# Designing a minibinder against a CARD domain-containing protein

Our target was a CARD domain-containing protein from Siluroidei.

Target sequence: MAQELLKARLGLIEGVSDGLLKDLTDCLRNTNPPVINAREANEILQAHAVTQDRTGKLVDMVRNKGDQASFIMIAILEKRDNLLARELGLLTDSLEEARLSRLDLKSTQVECETNKEVDFGL

Starting binder: MSLLEEIEALYAELQEYADKDKEKALRLAIELMDKIEELMEELEKAEEEAKGNPKKEKEIKKLMQNVESYGINAAFIFIKIKRAMQ

The two are predicted to dock like this:
Amino acid sequence: MAQELLKARLGLIEGVSDGLLKDLTDCLRNTNPPVINAREANEILQAHAVTQDRTGKLVDMVRNKGDQASFIMIAILEKRDNLLARELGLLTDSLEEARLSRLDLKSTQVECETNKEVDFGL
Amino acid sequence: MSLLEEIEALYAELQEYADKDKEKALRLAIELMDKIEELMEELEKAEEEAKGNPKKEKEIKKLMQNVESYGINAAFIFIKIKRAMQ
């Protein structure tokens, strides 16, 4: 997951709007446990830098926190800007793997596939 | 017990068993993700009903973000366990 963010770094820098950056940062601060703390969020939101530089800093900050933090950011991005996530190939690799693994277990447990229309990107 | 309290209890149990009983942990993760989907549907309805009340809209949005994080973390744990069992 962290390597997927690294591969998409340039695309994220170019594609994330100022509004999306603020939304992502707010979401990452409000996860449980938080991916970033209040100080880290303020560093992103209050930096005297263009949106592209602030986006790059957020991407690097999340990548450095590991694969779980990176997975969380990708999942939130898919929810907030599905088109951008699809253009960068982020959604398909990580979330599809989760959906396929869950479906495999449901099949073993003989559960009905009633949620096939639900996007795992909750 | 509220659905949120059930989700919190399932998540705590999932974390407890993730390293102890991988098969039970996978079942817990599936149940947790199903419960989270149910709660998200209720919160989406509550968000729609709160239109025009900025204080309630903000409160519901924060709760939805928190609930979404449980689902994301459960999915990550699920994948990690599935891969470790291979």
């Amino acid at each position: 997951m962290a390597q997927e963010l690294l591969k998409a770094r340039l695309g994220l820098i170019e594609g994330v709007s100022d509004g999306l950056l603020k939304d992502l940062t707010d979401c990452l601060r409000n996860t449980n446990p938080p991916v970033i703390n209040a100080r880290e969020a303020n560093e992103i939101l209050q930096a005297h830098a263009v949106t592209q530089d602030r986006t790059g800093k957020l991407v690097d900050m999340v990548r450095n926190k590991g694969d779980q933090a990176s997975f969380i950011m990708i999942a939130i991005l898919e929810k907030r800007d599905n088109l951008l996530a699809r253009e960068l190939g982020l959604l398909t690799d990580s979330l599809e793997e989760a959906r396929l693994s869950r479906l495999d277990l449901k099949s073993t447990q003989v559960e009905c596939e009633t949620n096939k229309e639900v996007d795992f990107g909750l | 017990m509220s659905l949120l309290e059930e989700i919190e209890a399932l998540y705590a149990e999932l974390q407890e068993y993730a390293d102890k009983d991988k098969e039970k942990a996978l079942r817990l993760a599936i149940e947790l993700m199903d419960k989270i989907e149910e709660l998200m549907e209720e919160l989406e309805k509550a968000e729609e009903e709160a239109k025009g009340n900025p204080k309630k809209e903000k409160e519901i949005k924060k709760l939805m973000q928190n609930v979404e994080s449980y689902g994301i973390n459960a999915a990550f744990i699920f994948i990690k366990i599935k891969r470790a069992m291979q």

Every structure and binding outcome here came from computer prediction, and none was measured.

## Glu68 to Met and Phe76 to Tyr

We began on the binder's third helix. Glu68 formed salt bridges with the target's Lys79 and Arg80, while Phe76 lay against its Asp67, Gln68 and Phe71. The Met68 and Tyr76 variant was built from the reference, meaning the best design so far, here the starting binder. It was predicted to be neither stronger nor weaker, and the reference stood.

Tyrosine kept the ring's contacts, while methionine made no lasting ones. The salt bridges were apparently dispensable, unless tyrosine offset their loss.

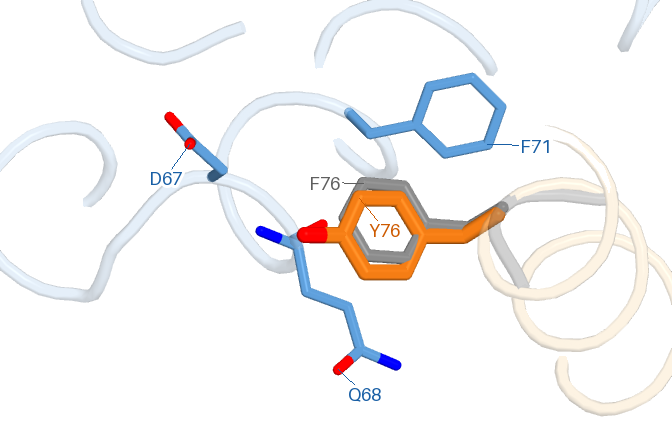
Phe76 to Tyr by the target's Asp67, Gln68 and Phe71, with the old binder overlaid on the new pose; close-ups show old side chains gray, new ones orange and target residues blue. Here and below, any dashes link polar atoms that lie close in one sampled model; the text follows the consensus of the predictions, so the two can differ.

## Met33 to Val and Phe76 to Leu

Met33, on the second helix, touched the target's Arg102 and Phe120. With valine there and leucine replacing the Phe76 ring, the binder's predicted hold loosened, and both were dropped.

The model could not place this binder reliably. Both side chains had shrunk, so lost packing was a plausible cause.

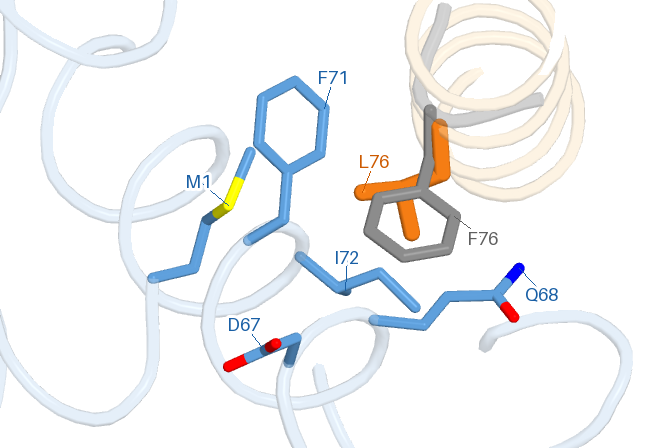
Phe76 to Leu, overlaid on the earlier pose, near the target's Asp67, Gln68 and Phe71.

## Glu68 to Arg, Ile72 to Val and Asn73 to Glu

Besides salt-bridging Glu68, this design changed the binder's Ile72, nestled against the target's Phe71, Ile72 and Ala75, and Asn73, hydrogen-bonded to the target's Gln68 and Asn32 backbone. So what happened? Predicted binding was worse, and the reference stayed.

No trustworthy pose emerged. Arginine may have been repelled by the target's Lys79 and Arg80, and valine offered less hydrophobic surface, but the effects could not be separated.

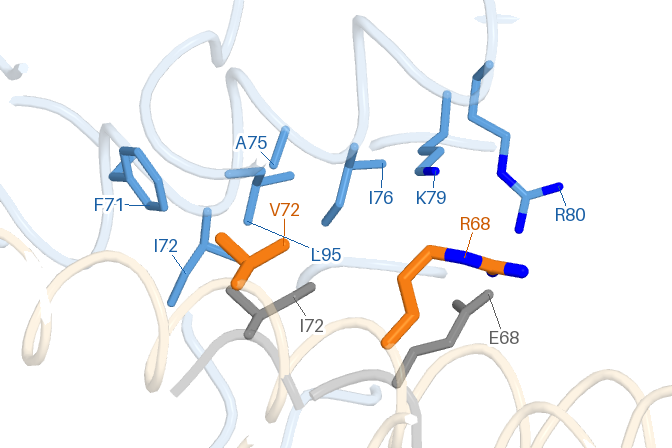
Ile72 to Val and Glu68 to Arg near the target's Phe71, Ile72, Lys79 and Arg80.

## Phe76 to His and Phe78 to Ala

Phe76 covered the target's Phe71 patch, and nearby Phe78 leaned on its Ser101 and Arg102. The histidine and alanine variant showed reduced predicted binding and was set aside.

Its placement was uncertain, too. Perhaps the smaller, more polar histidine covered that patch poorly, though alanine also removed a ring.

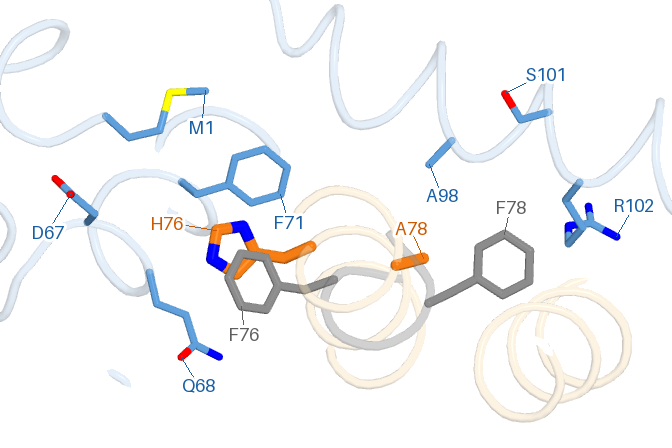
Phe76 to His and Phe78 to Ala near the target's Gln68, Phe71, Ser101 and Arg102.

## Glu41 to Pro and Gln65 to Tyr

Glu41, in the second helix, had no stable target contact, and Gln65, in the third, only grazed the target's Asp26, Cys27, Asn30 and Arg80. Modelling proline and tyrosine there suggested better binding, making this the reference.

Tyr65 settled against the target's Cys27 and Asn30, and the binder's Tyr11 gained a hydrogen bond to the target's Asn32 backbone. The broad ring was a plausible contributor, although proline, which made no contact, could have acted by bending its helix.

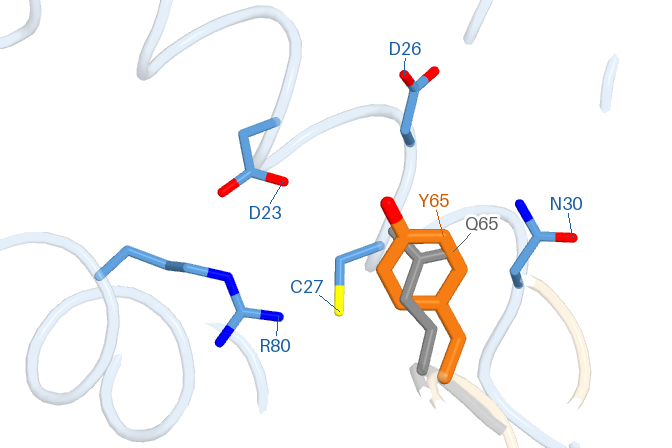
Gln65 to Tyr beside the target's Asp26, Cys27 and Asn30.

## Asn73 to Ile

In this reference, Asn73 hydrogen-bonded to the target's Gln68. The isoleucine variant was predicted to be the stronger binder and became the reference.

Ile73 now rested on the target's Ile72. This mutation came alone, so it earned the credit: hydrophobic packing evidently suited this spot better than a hydrogen bond that had to compete with water.

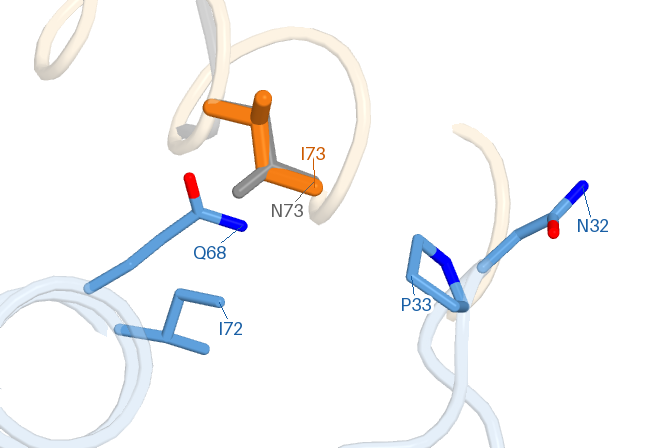
Asn73 to Ile near the target's Gln68 and Ile72.

## Ala75 to Lys and Lys82 to Arg

The binder's Ala75 touched the target's Phe71, while Lys82 brushed its Ser101 and Leu105. With lysine and arginine respectively, the predicted hold was essentially unchanged, and neither was kept.

Lys75 still met Phe71 and hydrogen-bonded to the target's Thr92, while Arg82 found no lasting partner. But the binder shifted, and its Ile30 and Met33 lost packing, possibly cancelling the gain.

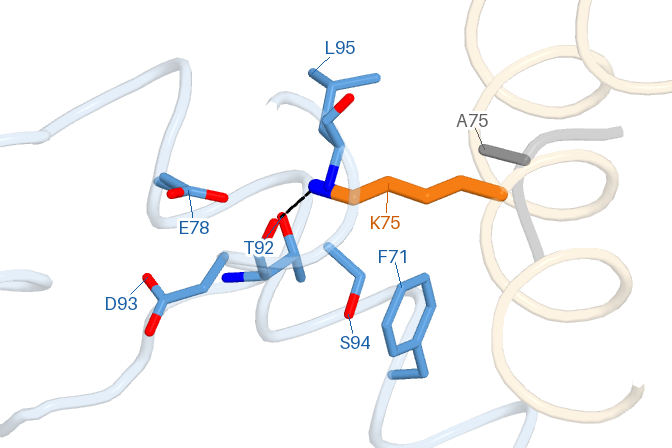
Ala75 to Lys near the target's Phe71 and Thr92.

## Glu37 to Asp and Phe78 to His

Glu37, on the second helix, formed a salt bridge with the target's Arg102, and Phe78 lay on its Ser101, Arg102 and Leu105. Here's how aspartate and histidine fared: predicted binding was about the same, leaving the reference in place.

The shorter acid kept the bridge, while His78 only skimmed the target. That hinted that the Phe78 packing mattered little.

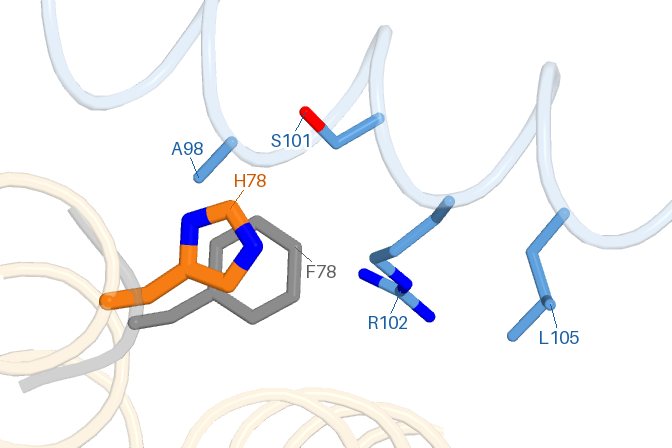
Phe78 to His near the target's Ser101, Arg102 and Leu105.

## Met1 to Pro

The binder's Met1, at its free end, had no regular contact with the target. The proline variant showed unchanged predicted binding and was not adopted. Proline made no contact either, which probably explained the indifference.

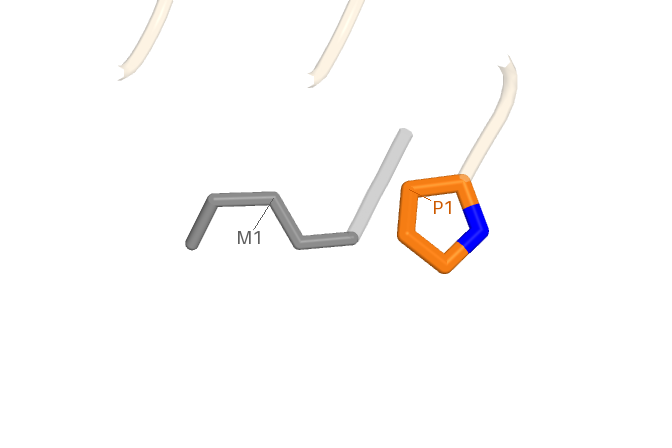
Met1 to Pro, with no target residue near enough to draw.

## Ile36 to Val, Phe76 to Trp and Lys82 to Arg

Ile36, in the second helix, had no target partner, Phe76 sat on the target's Asp67, Gln68 and Phe71, and Lys82 grazed its Ser101 and Leu105. Modelling valine, tryptophan and arginine there suggested better binding, and all three entered the reference.

Trp76 kept those neighbors and also reached the target's Met1, while Val36 and Arg82 made little or no contact. The larger ring was the likeliest explanation, though it was never tested alone.

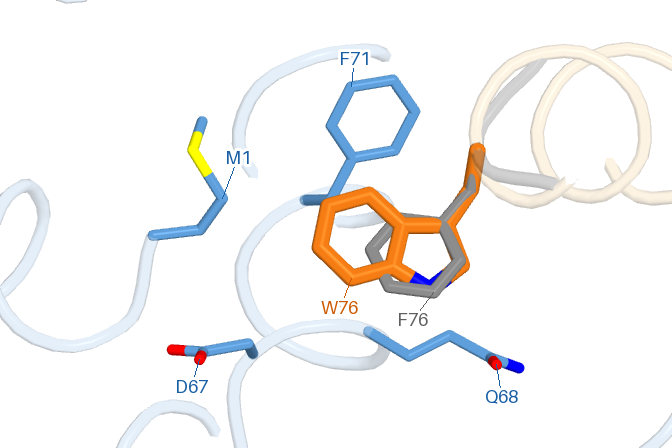
Phe76 to Trp among the target's Met1, Asp67, Gln68 and Phe71.

## Lys62 to Arg and Ile72 to Ala

On the third helix, Lys62 touched the target's Asn30, and Ile72 filled the patch formed by the target's Phe71, Ile72 and Ala75. The arginine and alanine variant was predicted to be by far the weaker binder and was discarded.

Ala72 reached only the target's Ile72, Arg62 scarcely met Asn30, and the binder's Glu68 lost its bridge to the target's Lys79. Underfilling the hydrophobic patch probably did much of the damage.

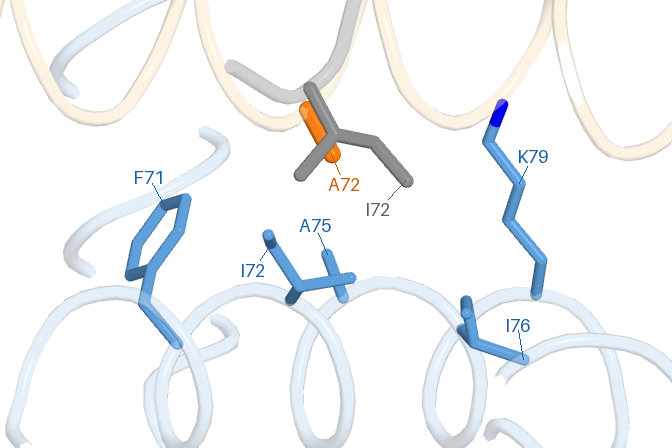
Ile72 to Ala facing the target's Phe71, Ile72 and Ala75.

## Ile30 to Leu, Glu37 to Lys and Tyr70 to His

Ile30 touched the target's Leu105 and Lys106, Glu37 paired with its Arg102, and Tyr70 hydrogen-bonded to its Asn32. With these three mutations, the predicted hold loosened, so the reference remained.

Leu30 lay against Arg102 instead, Lys37 lost the salt bridge, and His70 touched Asn32 without bonding to it. Either the charge reversal or the missing hydroxyl could have been costly.

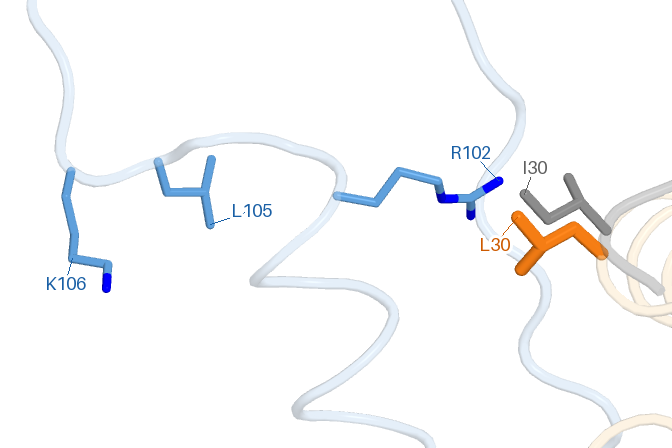
Ile30 to Leu near the target's Arg102, Leu105 and Lys106.

## Asn66 to Glu and Ala75 to Lys

Asn66, on the third helix, hydrogen-bonded to the target's Asn30 backbone, and Ala75 touched its Phe71. And the result with glutamate and lysine? Predicted binding was better, and this became the reference.

Glu66 hydrogen-bonded to the target's Asn32, and Lys75 to both the backbone and side chain of its Thr92, while several second-helix contacts fell away. Lys75 had brought no net gain earlier, so the benefit may have depended on Glu66 or the changed background.

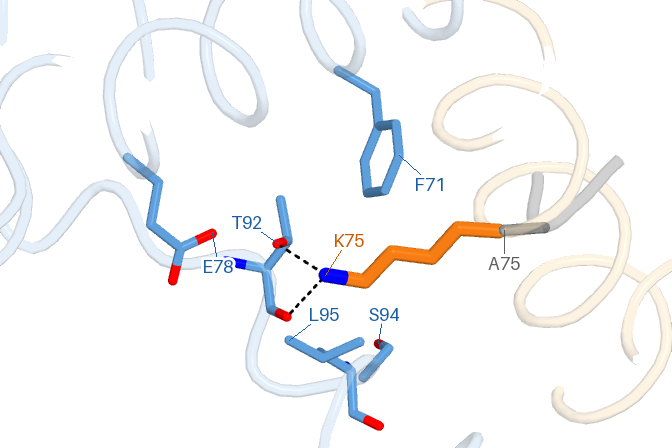
Ala75 to Lys beside the target's Phe71, Glu78 and Thr92.

## Ser69 to Phe

Ser69 sat against the target's Thr31 and hydrogen-bonded to the backbone of Asn32 in the same loop. The phenylalanine variant showed sharply reduced predicted binding and was dropped.

The ring touched the target's Thr31, Asn32 and Pro33, but the serine's hydrogen bond vanished, along with those from the binder's Tyr11 and Tyr70. Its bulk probably disrupted the close fit that this polar network needed.

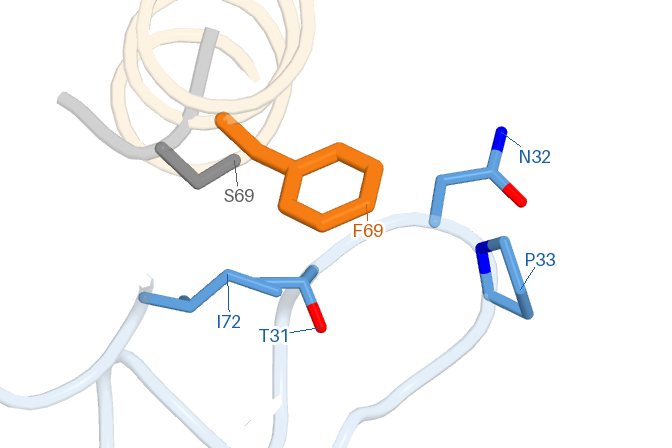
Ser69 to Phe against the target's Thr31, Asn32 and Pro33.

## Arg27 to Glu and Lys75 to Asp

Arg27, on the second helix, had no persistent contact, while Lys75 engaged the target's Phe71 and Thr92. Modelling acids at both positions suggested unchanged binding, and the reference held.

Glu27 stayed unengaged and Asp75 kept only Phe71, but the second helix regained contacts. Again, the Thr92 bonds seemed to trade against contacts elsewhere.

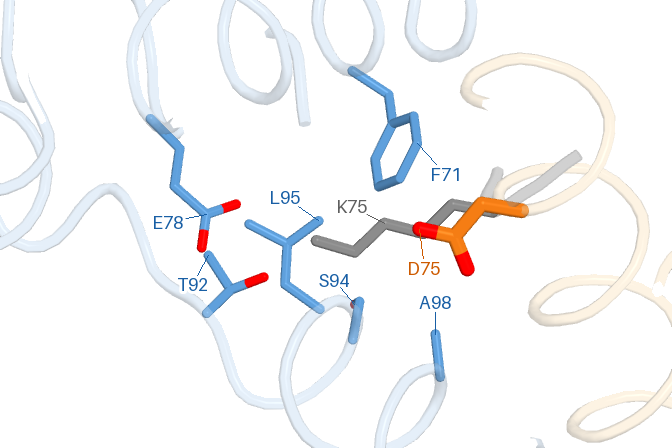
Lys75 to Asp near the target's Phe71, Glu78 and Thr92.

## Arg27 to Tyr and Tyr65 to Phe

Arg27 was still free, while Tyr65 by now lay across the target's Asp26, Cys27 and Asn30 and hydrogen-bonded to its Asp23. The Tyr27 and Phe65 variant was predicted to be the weaker binder and was not kept.

Tyr27 reached the target's Leu105 and Gln109. Phe65 preserved the packing but could not bond to Asp23, which pointed to the hydroxyl without proving its role.

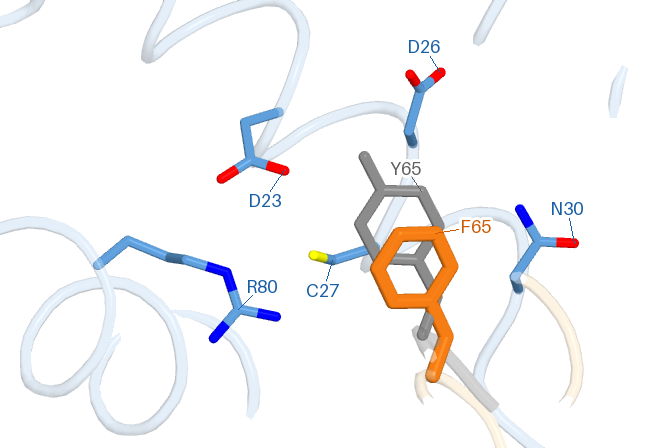
Tyr65 to Phe near the target's Asp23, Asp26, Cys27 and Asn30.

## Ile30 to Glu, Ser69 to Thr and Ile72 to Val

Ile30 no longer held the target, Ser69 bonded to the target's Asn32 backbone, and the binder's Ile72 filled the hydrophobic patch. With glutamate, threonine and valine, the predicted hold loosened greatly, and all were discarded.

Glu30 made no contact and Val72 kept the same neighbors, but the pose moved, and both Thr69 and Tyr70 lacked the bonds to Asn32. Even an extra methyl at 69 may have been too much, though the smaller valine could have shared the blame.

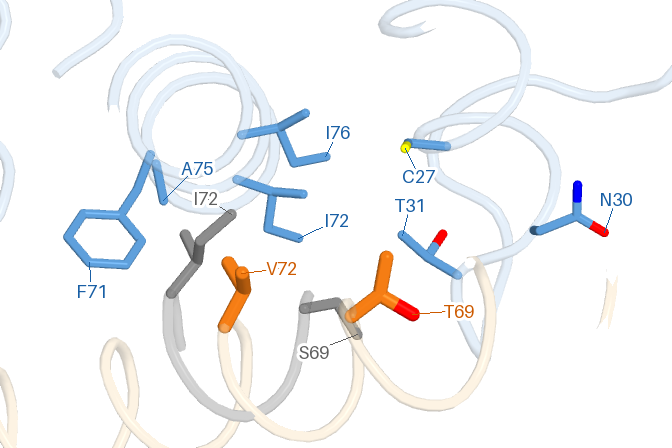
Ile72 to Val and Ser69 to Thr near the target's Thr31, Phe71, Ile72 and Ala75.

## Glu66 to Ser and Phe78 to Ser

Glu66 hydrogen-bonded to the target's Asn32, while Phe78 had lost regular contact. With serine at both, here's where we landed: predicted binding was about the same, and the reference stayed.

The binder shifted, Ser66 made a backbone hydrogen bond with the target's Asn30, and Ser78 remained free. The binder's Arg83 also gained a salt bridge with the target's Glu96, so new contacts may have compensated.

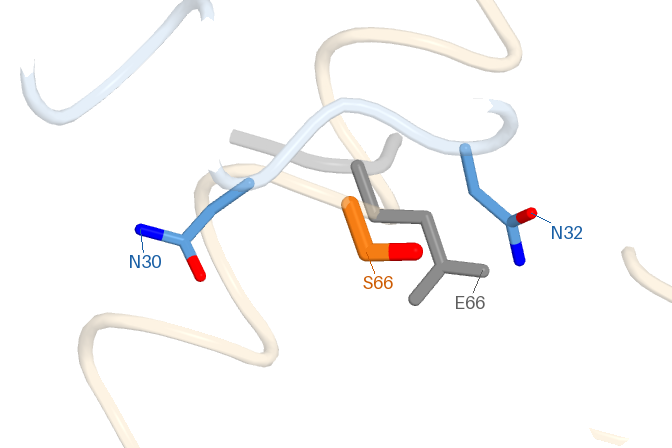
Glu66 to Ser near the target's Asn30 and Asn32.

## Tyr65 to Leu

Tyr65 spanned the target's Asp26, Cys27 and Asn30, with its hydroxyl on Asp23. The leucine variant showed reduced predicted binding and was set aside.

Leu65 kept only Cys27 and Asn30, and the pose shifted. Together with the phenylalanine result, this suggested that hydrophobic bulk could not replace tyrosine's reach and hydroxyl.

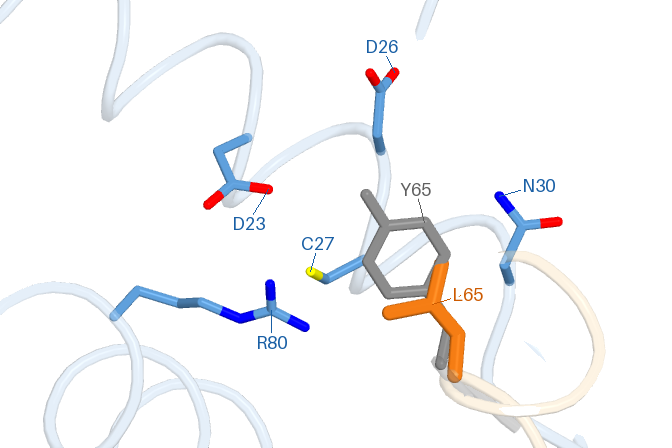
Tyr65 to Leu near the target's Asp23, Asp26, Cys27 and Asn30.

## What this target wanted from a binder

The best design was the reference established by Asn66 to Glu and Ala75 to Lys, which also carried Val36, Pro41, Tyr65, Ile73, Trp76 and Arg82. It was predicted to bind far better than the start, with a confidently modelled interface.

Final binder: MSLLEEIEALYAELQEYADKDKEKALRLAIELMDKVEELMPELEKAEEEAKGNPKKEKEIKKLMYEVESYGIIAKWIFIKIRRAMQ

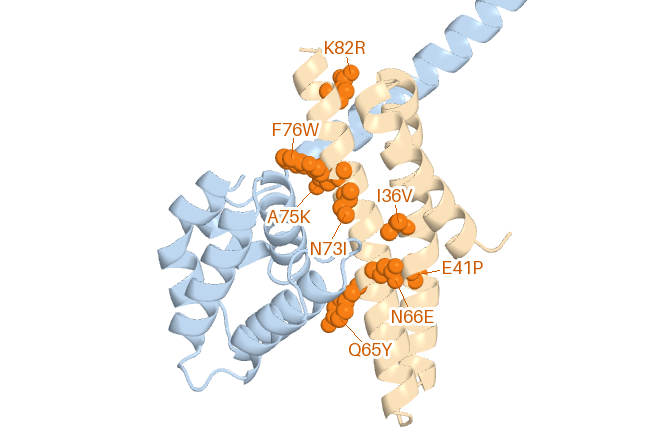
The final complex, with the target pale blue, the binder pale orange and side chains differing from the start as orange spheres.

The binder's third helix carried the interface. The predictions favored isoleucine at 72 and 73 against the target's hydrophobic patch around Phe71 and Ile72, with Ile79 alongside and a large aromatic, preferably tryptophan, at 76. At 65 they favored tyrosine, reaching the target's Asp23. At the target's Asn32 loop they favored a small serine at 69, supported by hydrogen bonds from Tyr11 and Tyr70.

The binder's Glu66, Glu68 and Lys75 added polar contacts, but each was replaced in some design without a predicted loss, as was Phe78. The changes to avoid were anything bulkier than serine at 69, replacing Tyr65 with a purely hydrophobic residue and, on evidence from combined mutations only, shrinking 72 or 76 or putting a positive charge at 37 or 68.